Scientist: The target is an N-acetyltransferase family protein from the Bacteroidota/Chlorobiota group. Its site includes a strand, a glycine-rich loop and neighbouring helices, and our binder is a 70-residue minibinder.

Target: MQSKLIVRIRPATLSDLPAIDNIYNQAIVSEFTAHTKPLSKTQRLDWFNNHKKSGCPLLIAECDHETAGWLSFAQYRSGRQALSKTAEISYYVNEAFHGRGIGSQLIQHALHVASGYKFKVLLAIILEHNPISIYLLEKYGFEKWGFLPAVADFNGKLRAQFYYGKIL

Starting binder: VRYKDLTPEDQADFRRWVRRQRRRARFLAENGDNAEAEAELEAAMADPNSDLYGDPDSEEDERVLRQYEQ

Co-folded model of the target and the binder:
């Protein structure tokens, strides 16, 4: 029987941070994220520790013993108790791992585990020029809940954000 | 996520999804954006035998798709 390539999704550990940074920086270059600058080592460590303290998981997609992608949960507008059961998801695929459906698998896994972290609502906030993410979100039952025109500034080029949401 | 990150099956499905979104937009522009037009469109889109699927006639639709395939 021929063995299949398997994508494994697991919680992130400290040893994953260099791969997380590498993939995050690919998204910066492609302008698929509103982040425009790399984080320092210290900033990334603080970011990781803050996810642990807030109970917002970080997930790694592993394929061929390499990091193929990652997904984060984050409190939506943290510090507002009425929003505490709403999480934003953000997900990133390593450009070296095309054709394998890593984004789909990350989203599906996030939906599978979200209730265990007591979230009732998930949001994904997508820049308007990323219809592939919109397609995937709709495929997994997210709906367009909002449109914020011209909120992201990439050196004078203004882009809208879409808010996609799912009630769990 | 980029087009090339999708499986081949999802790439084909994404292309159909793009054409469907654009056809919906053209239909509403031509017939008005009202409850009657929306109901008519949704009935047509729910029908797997509807002519709304798989229509690649628009040169602009093909240009948009090629843009994403990079």
């Amino acid at each position: 029987m021929q063995s299949k390539l398997i994508v494994r999704i697991r919680p992130a550990t400290l040893s994953d941070l260099p791969a997380i940074d590498n993939i995050y920086n690919q998204a910066i270059v492609s302008e698929f994220t509103a982040h425009t600058k790399p984080l320092s080592k210290t900033q990334r460590l603080d970011w990781f520790n803050n996810h642990k303290k807030s109970g917002c998981p970080l997930l790694i997609a592993e394929c061929d013993h390499e990091t193929a992608g990652w997904l984060s949960f984050a409190q939506y507008r943290s510090g507002r108790q009425a929003l505490s059961k709403t999480a934003e998801i953000s997900y990133y695929v390593n450009e070296a791992f095309h054709g394998r459906g890593i984004g789909s698998q990350l989203i599906q896994h996030a939906l599978h585990v979200a209730s265990g972290y007591k979230f009732k609502v998930l949001l994904a906030i997508i820049l308007e020029h990323n219809p592939i993410s919109i397609y995937l979100l709709e495929k997994y039952g997210f709906e367009k809940w909002g449109f914020l025109p011209a909120v992201a500034d990439f050196n004078g080029k203004l882009r809208a954000q879409f808010y996609y949401g799912k009630i769990l | 996520v980029r087009y090339k990150d999708l499986t081949p099956e999802d790439q084909a499905d994404f292309r159909r999804w793009v054409r469907r979104q654009r056809r919906r937009a053209r239909f509403l522009a031509e017939n008005g954006d009202n409850a009657e037009a929306e109901a008519e469109l949704e009935a047509a889109m729910a029908d797997p035998n509807s002519d709304l699927y798989g229509d690649p006639d628009s040169e602009e639709d093909e240009r948009v798709l090629r843009q994403y395939e990079q």

Colleague: Every structure and outcome we discuss is a prediction, not a measurement.

Scientist: The first mutant changes the binder's aspartate 5 to serine and phenylalanine 14 to leucine. Asp5 contacts target Val93 and Gly101, while Phe14 rests on target Pro131, Ile132 and Tyr135. Would this hurt the binder's predicted grip?

Colleague: Yes, it is predicted to weaken binding. Ser5 adds a backbone hydrogen bond to target Arg100 but leaves Val93, and Leu14 misses Pro131. The lost packing may outweigh the gain.

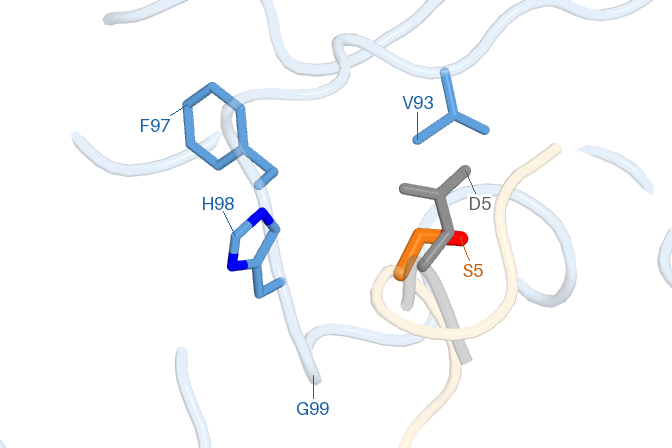
Aspartate 5 to serine, old side chain gray and new orange, with target Val93, Phe97, His98 and Gly99 in blue. The close-ups each come from a single predicted structure, whose polar contacts are dashed; the text follows the consensus of the predictions, so the two can differ.

Scientist: Suppose aspartate 5 to serine comes with valine 1 to methionine. Val1 touches target Tyr91, Ile132 and Leu136. How would that fare?

Colleague: Likely better, so both substitutions carry forward. Met1 keeps those contacts, reaches target Val93 and Gly103, and makes a backbone hydrogen bond to Asn130. Its longer chain may fill the hydrophobic site more fully.

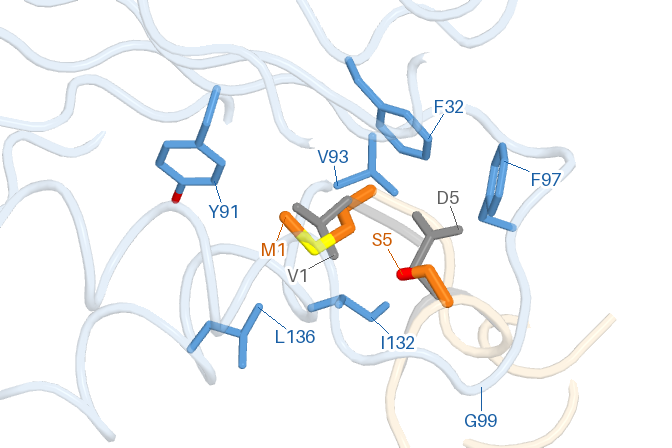
Valine 1 to methionine and aspartate 5 to serine, near target Tyr91, Val93, Ile132 and Leu136.

Scientist: Next are leucine 6 to lysine and phenylalanine 14 to tryptophan. Leu6 lies against target Ile132 and Leu136. Does this raise modelled binding?

Colleague: It doesn't; predicted binding falls sharply. No reliable pose emerges, though placing a charge against hydrophobic residues is a plausible cost.

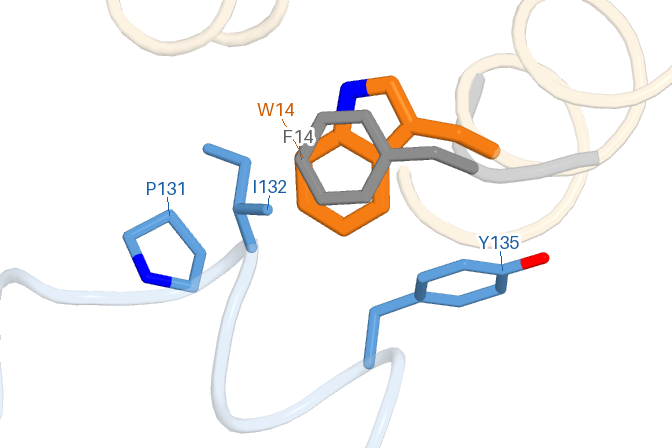
Phenylalanine 14 to tryptophan, laid onto the earlier pose, with target Pro131, Ile132 and Tyr135.

Scientist: Take tyrosine 3 to arginine and aspartate 13 to leucine. Tyr3 touches target Ile132, and Asp13 meets target Tyr135. Better or worse than the best design so far?

Colleague: Far worse, by prediction. The binder's placement is uncertain, so I can only suggest that arginine suits the nonpolar Ile132 poorly.

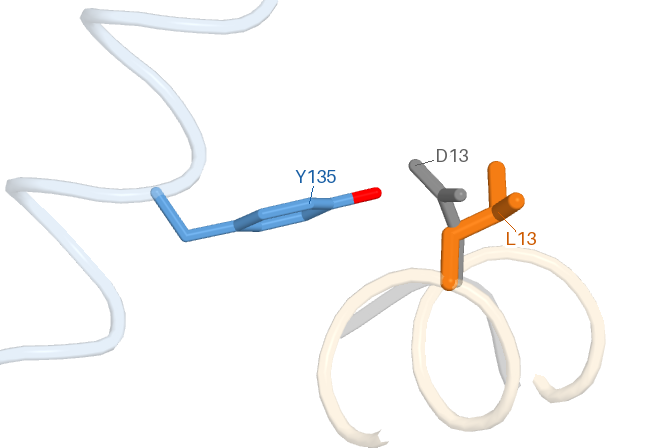
Aspartate 13 to leucine, beside target Tyr135.

Scientist: Now tyrosine 3 to phenylalanine, beside target Ile132, with aspartate 57 to lysine, at a loop position without lasting target contact. Is this mutant predicted to bind worse?

Colleague: No, it is expected to bind better, and both substitutions stay. Phe3 still touches Ile132, and Lys57 finds no steady partner, so contacts don't explain the gain.

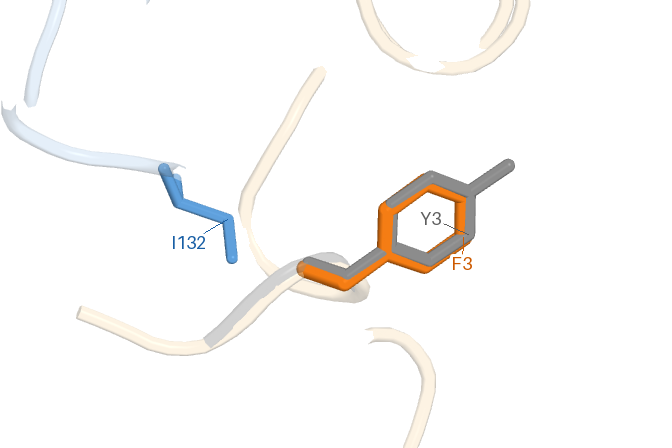
Tyrosine 3 to phenylalanine, beside target Ile132.

Scientist: What happens with serine 5 to aspartate and phenylalanine 14 to leucine? Ser5 hydrogen-bonds to target Gly101, backbone to backbone, and Phe14 covers target Pro131.

Colleague: Binding probably deteriorates greatly. Asp5 regains target Val93 but bonds to Gly99 instead of Gly101, Leu14 misses Pro131, and binder Met1 loses its bond to target Asn130. Both the binder's opening loop and its first helix may sit less well.

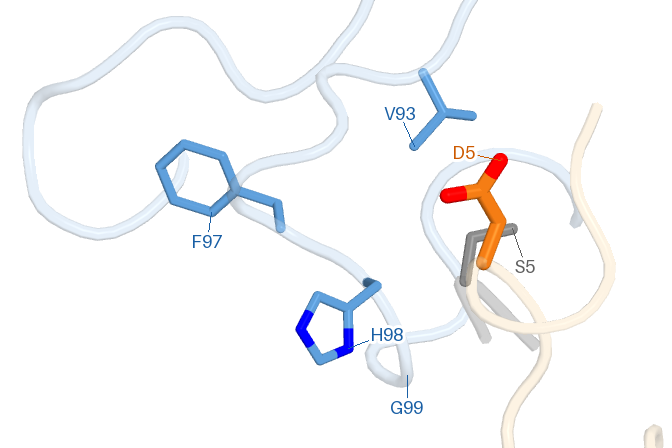
Serine 5 to aspartate, with target Val93, Phe97, His98 and Gly99.

Scientist: Would methionine 1 to phenylalanine with serine 5 to isoleucine hurt the predicted grip? Met1 nestles among target Tyr91, Val93 and Leu136, while Ser5 holds target Gly101.

Colleague: Yes, modelled binding weakens greatly. Phe1 adds target Tyr92 and Ser133, but Ile5 trades the Gly101 bond for contact with Val93. The extra bulk may displace the binder's backbone.

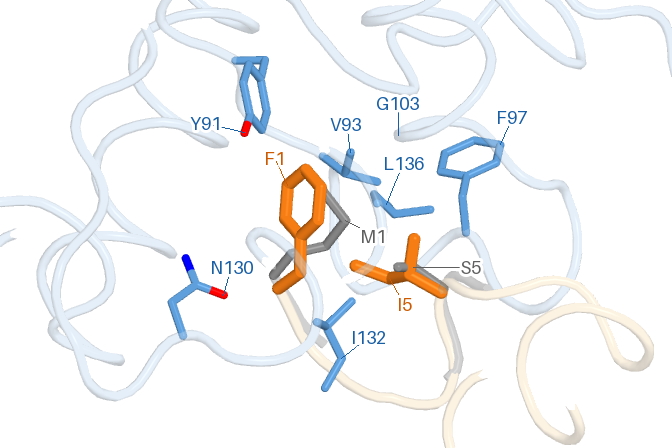
Methionine 1 to phenylalanine and serine 5 to isoleucine, near target Tyr91, Val93 and Ile132.

Scientist: Binder Lys4 hydrogen-bonds to target His98 and Gly99, and Leu6 leans on target Ile132 and Leu136. How would lysine 4 to arginine with leucine 6 to valine fare?

Colleague: Likely worse. Arg4 preserves lysine's contacts, whereas Val6 only grazes the target, suggesting that valine is too short.

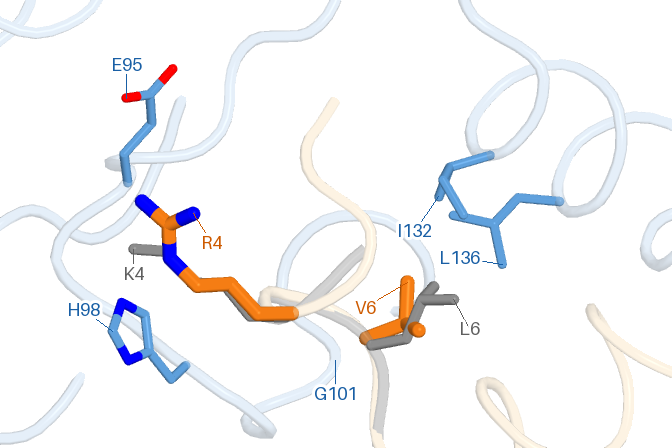
Lysine 4 to arginine and leucine 6 to valine, near target His98, Ile132 and Leu136.

Scientist: Next comes leucine 6 to arginine with phenylalanine 14 to methionine. Both old residues touch target Ile132. Better or worse than the best design so far?

Colleague: Much worse in the prediction, with no dependable pose. As with lysine, a charge at position 6 may suit this hydrophobic patch poorly, though losing the ring at 14 could also matter.

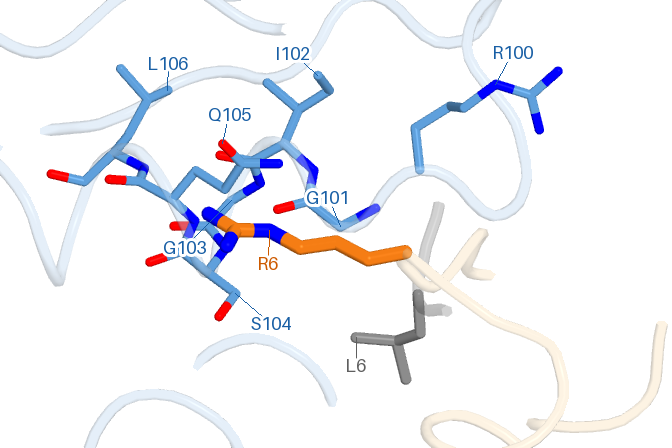
Leucine 6 to arginine, laid onto the earlier pose, with target Arg100 through Leu106.

Scientist: Consider threonine 7 to serine and aspartate 10 to glutamate. Thr7 skims the target's glycine-rich loop, while Asp10 hydrogen-bonds to target Tyr135 and forms a salt bridge with Lys139. Does computed binding rise?

Colleague: It doesn't; predicted binding is flat, and neither is kept. Ser7 still skims the loop. Glu10 swaps Tyr135 for target Ser104 and retains the salt bridge, perhaps an even trade.

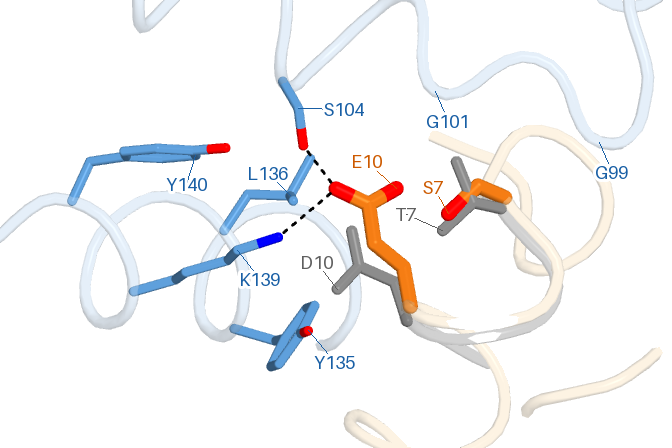
Aspartate 10 to glutamate and threonine 7 to serine, near target Ser104, Tyr135 and Lys139.

Scientist: Then come lysine 4 to glutamate and serine 5 to asparagine, where the old residues hold target His98, Gly99 and Gly101. Is this expected to bind worse?

Colleague: No, probably about equally, so neither is adopted. Both backbone bonds survive. Asn5 adds hydrogen bonds to the target backbone at Asn94 and Phe97, possibly offsetting those lost with target His98 and Asn130.

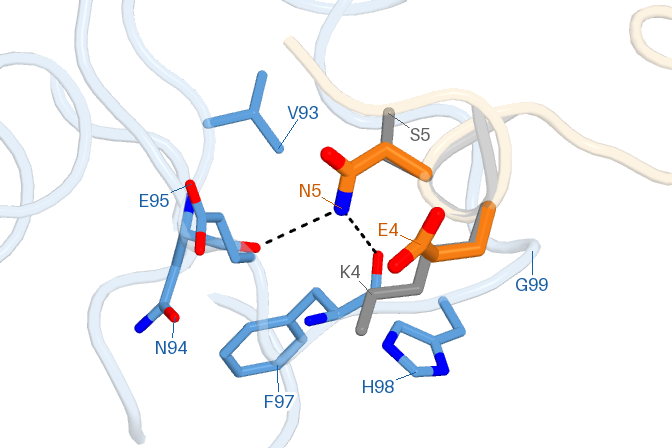
Serine 5 to asparagine and lysine 4 to glutamate, near target Asn94, Phe97 and His98.

Scientist: What happens with lysine 4 to methionine and phenylalanine 14 to tryptophan? Lys4 bonds to target His98, and Phe14 spans target Pro131, Ile132 and Tyr135.

Colleague: Binding probably deteriorates. Met4 loses the His98 hydrogen bond. Trp14 keeps the same partners, but binder Asp10 stops packing against Tyr135, so the larger ring may disturb its neighbours.

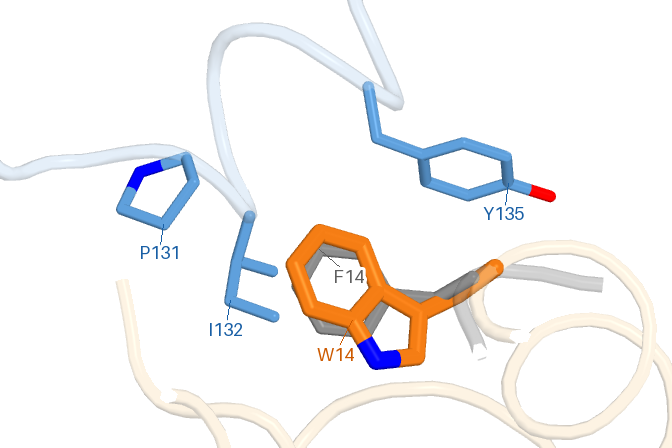
Phenylalanine 14 to tryptophan, with target Pro131, Ile132 and Tyr135.

Scientist: Would phenylalanine 14 to tryptophan hurt alongside arginine 2 to methionine? Arg2 lies on target Phe32, hydrogen-bonds to Ser30 and forms a salt bridge with Glu95.

Colleague: Yes, predicted binding drops steeply. Met2 loses both polar links, binder Met1 leaves target Val93 and Gly103, and Ser5 loses its backbone bond. Arginine may help anchor that whole loop.

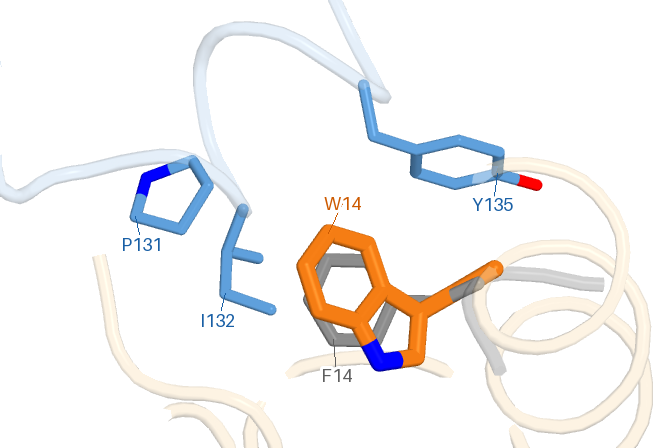
Phenylalanine 14 to tryptophan, beside target Pro131, Ile132 and Tyr135.

Scientist: How would arginine 2 to leucine with serine 5 to aspartate fare, replacing the partners of target Glu95 and Gly101?

Colleague: Likely worse than the best design so far. Leu2 keeps only target Phe32, and Asp5 moves its backbone bond to target Gly99. The missing salt bridge and shifted backbone could both contribute.

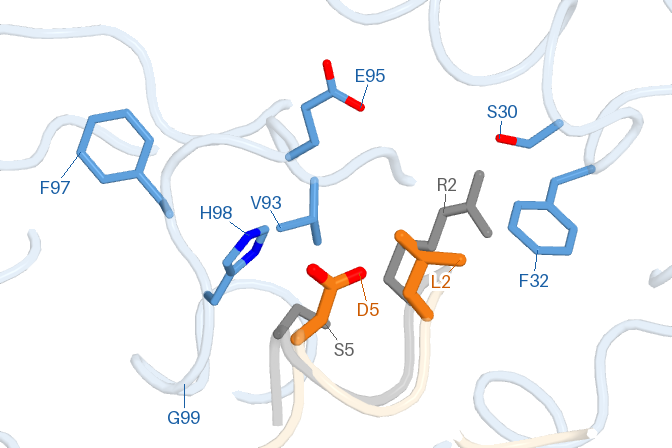
Serine 5 to aspartate and arginine 2 to leucine, near target Phe32, Glu95 and Gly99.

Scientist: Say whether phenylalanine 3 to glutamine with leucine 6 to methionine raises predicted binding. Both old residues press against target Ile132.

Colleague: It doesn't; computed binding is far lower. There is no trustworthy pose to explain why, but a polar residue and a more flexible one may cover Ile132 less well.

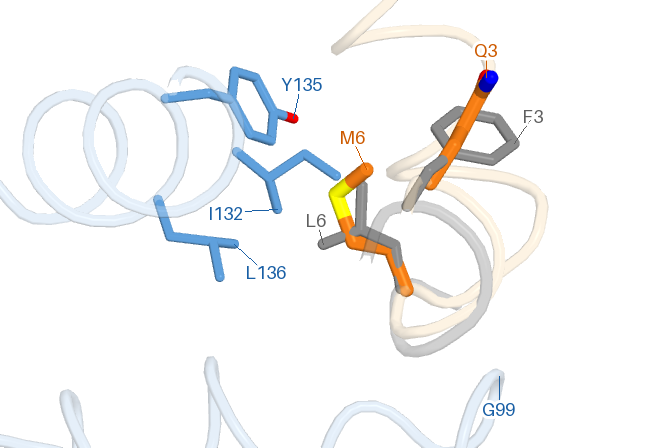
Leucine 6 to methionine and phenylalanine 3 to glutamine, near target Ile132, Tyr135 and Leu136.

Scientist: Try phenylalanine 3 to tryptophan and threonine 7 to tryptophan. Phe3 touches target Ile132, while Thr7 brushes target Gly99, Arg100 and Gly101. Better or worse?

Colleague: Far worse, as modelled. Trp3 retains Ile132, and Trp7 lies against the target's Lys4, Arg100, Gly101 and Gln105. Binder Glu9 even gains a salt bridge to that lysine, so the contacts don't account for the decline.

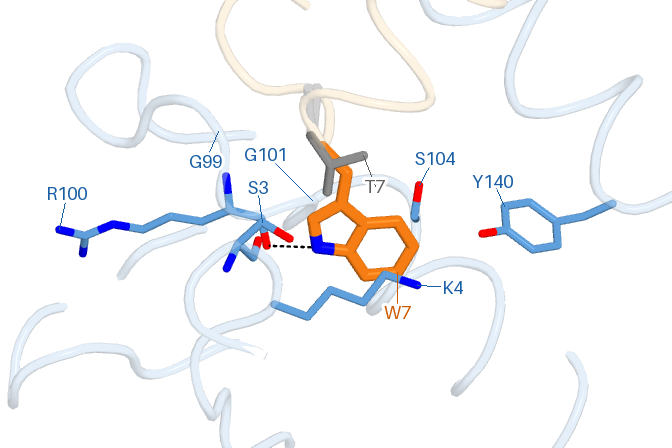
Threonine 7 to tryptophan, near target Lys4, Arg100 and Gly101.

Scientist: With phenylalanine 3 to valine and aspartate 13 to tyrosine, replacing residues that touch target Ile132 and Tyr135 respectively, is the mutant predicted to bind worse?

Colleague: Yes, it is expected to bind much worse. Both contacts persist, but binder Met1 loses target Val93 and Gly103, and Arg2 no longer packs against target Glu95. The binder's tip may have shifted.

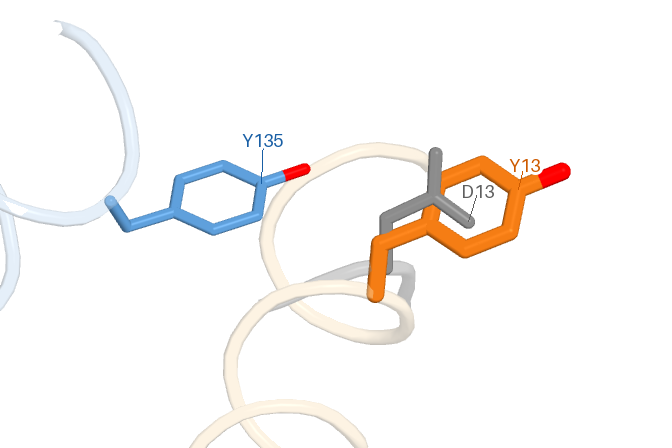
Aspartate 13 to tyrosine, beside target Tyr135.

Scientist: What happens with arginine 2 to leucine and phenylalanine 14 to tyrosine? Arg2 bonds to target Ser30 and Glu95, and Phe14 sits on target Pro131, Ile132 and Tyr135.

Colleague: Binding probably deteriorates. Tyr14 keeps those partners, and Leu2 touches target Phe32 and Glu95 without the hydrogen bond or salt bridge. Their loss is a plausible cause, though the added hydroxyl might contribute.

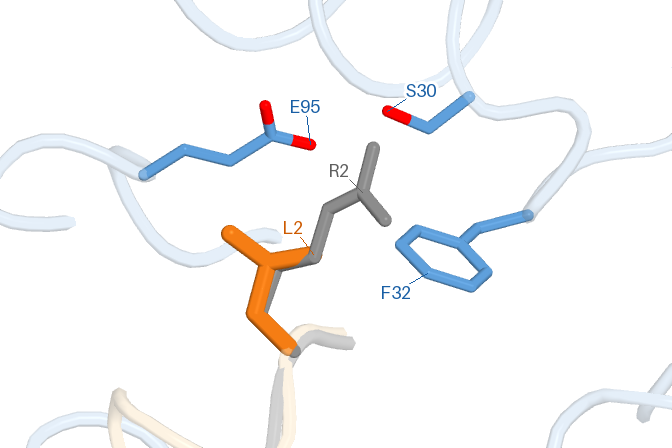
Arginine 2 to leucine, with target Ser30, Phe32 and Glu95.

Scientist: Which design comes out best overall?

Colleague: The one carrying valine 1 to methionine, tyrosine 3 to phenylalanine, aspartate 5 to serine and aspartate 57 to lysine. It is predicted to bind far better than the start, with a confidently modelled interface.

Final binder: MRFKSLTPEDQADFRRWVRRQRRRARFLAENGDNAEAEAELEAAMADPNSDLYGDPKSEEDERVLRQYEQ

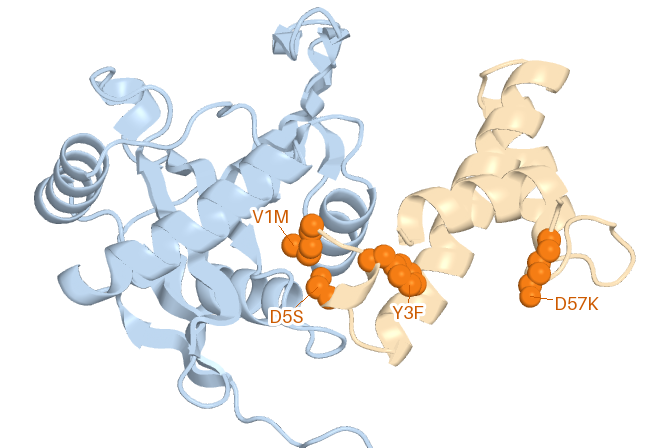
The final complex, target pale blue and binder pale orange, with side chains that differ from the start as orange spheres.

Scientist: So what does this target want from a binder?

Colleague: The predictions favor hydrophobic side chains of the right size around target Ile132: methionine at binder position 1, phenylalanine at 3 and 14, and leucine at 6. They also favor arginine at 2 for target Glu95, and backbone bonds from positions 4 and 5 to target Gly99 and Gly101, which lysine with serine or glutamate with asparagine can supply.

On the binder's first helix, either acidic residue at 10 pairs with target Lys139. Binder Trp17 covers target Ile134, Tyr135 and Glu138, and binder Tyr68 touches target Pro131, though neither is varied here.

The predictions disfavor mutants that put a positive charge or a shorter chain at 6, remove the arginine at 2, replace either phenylalanine, or add bulky rings at 1 or 7, even when contacts multiply. Because the substitutions all come in pairs, each single-position preference remains an inference.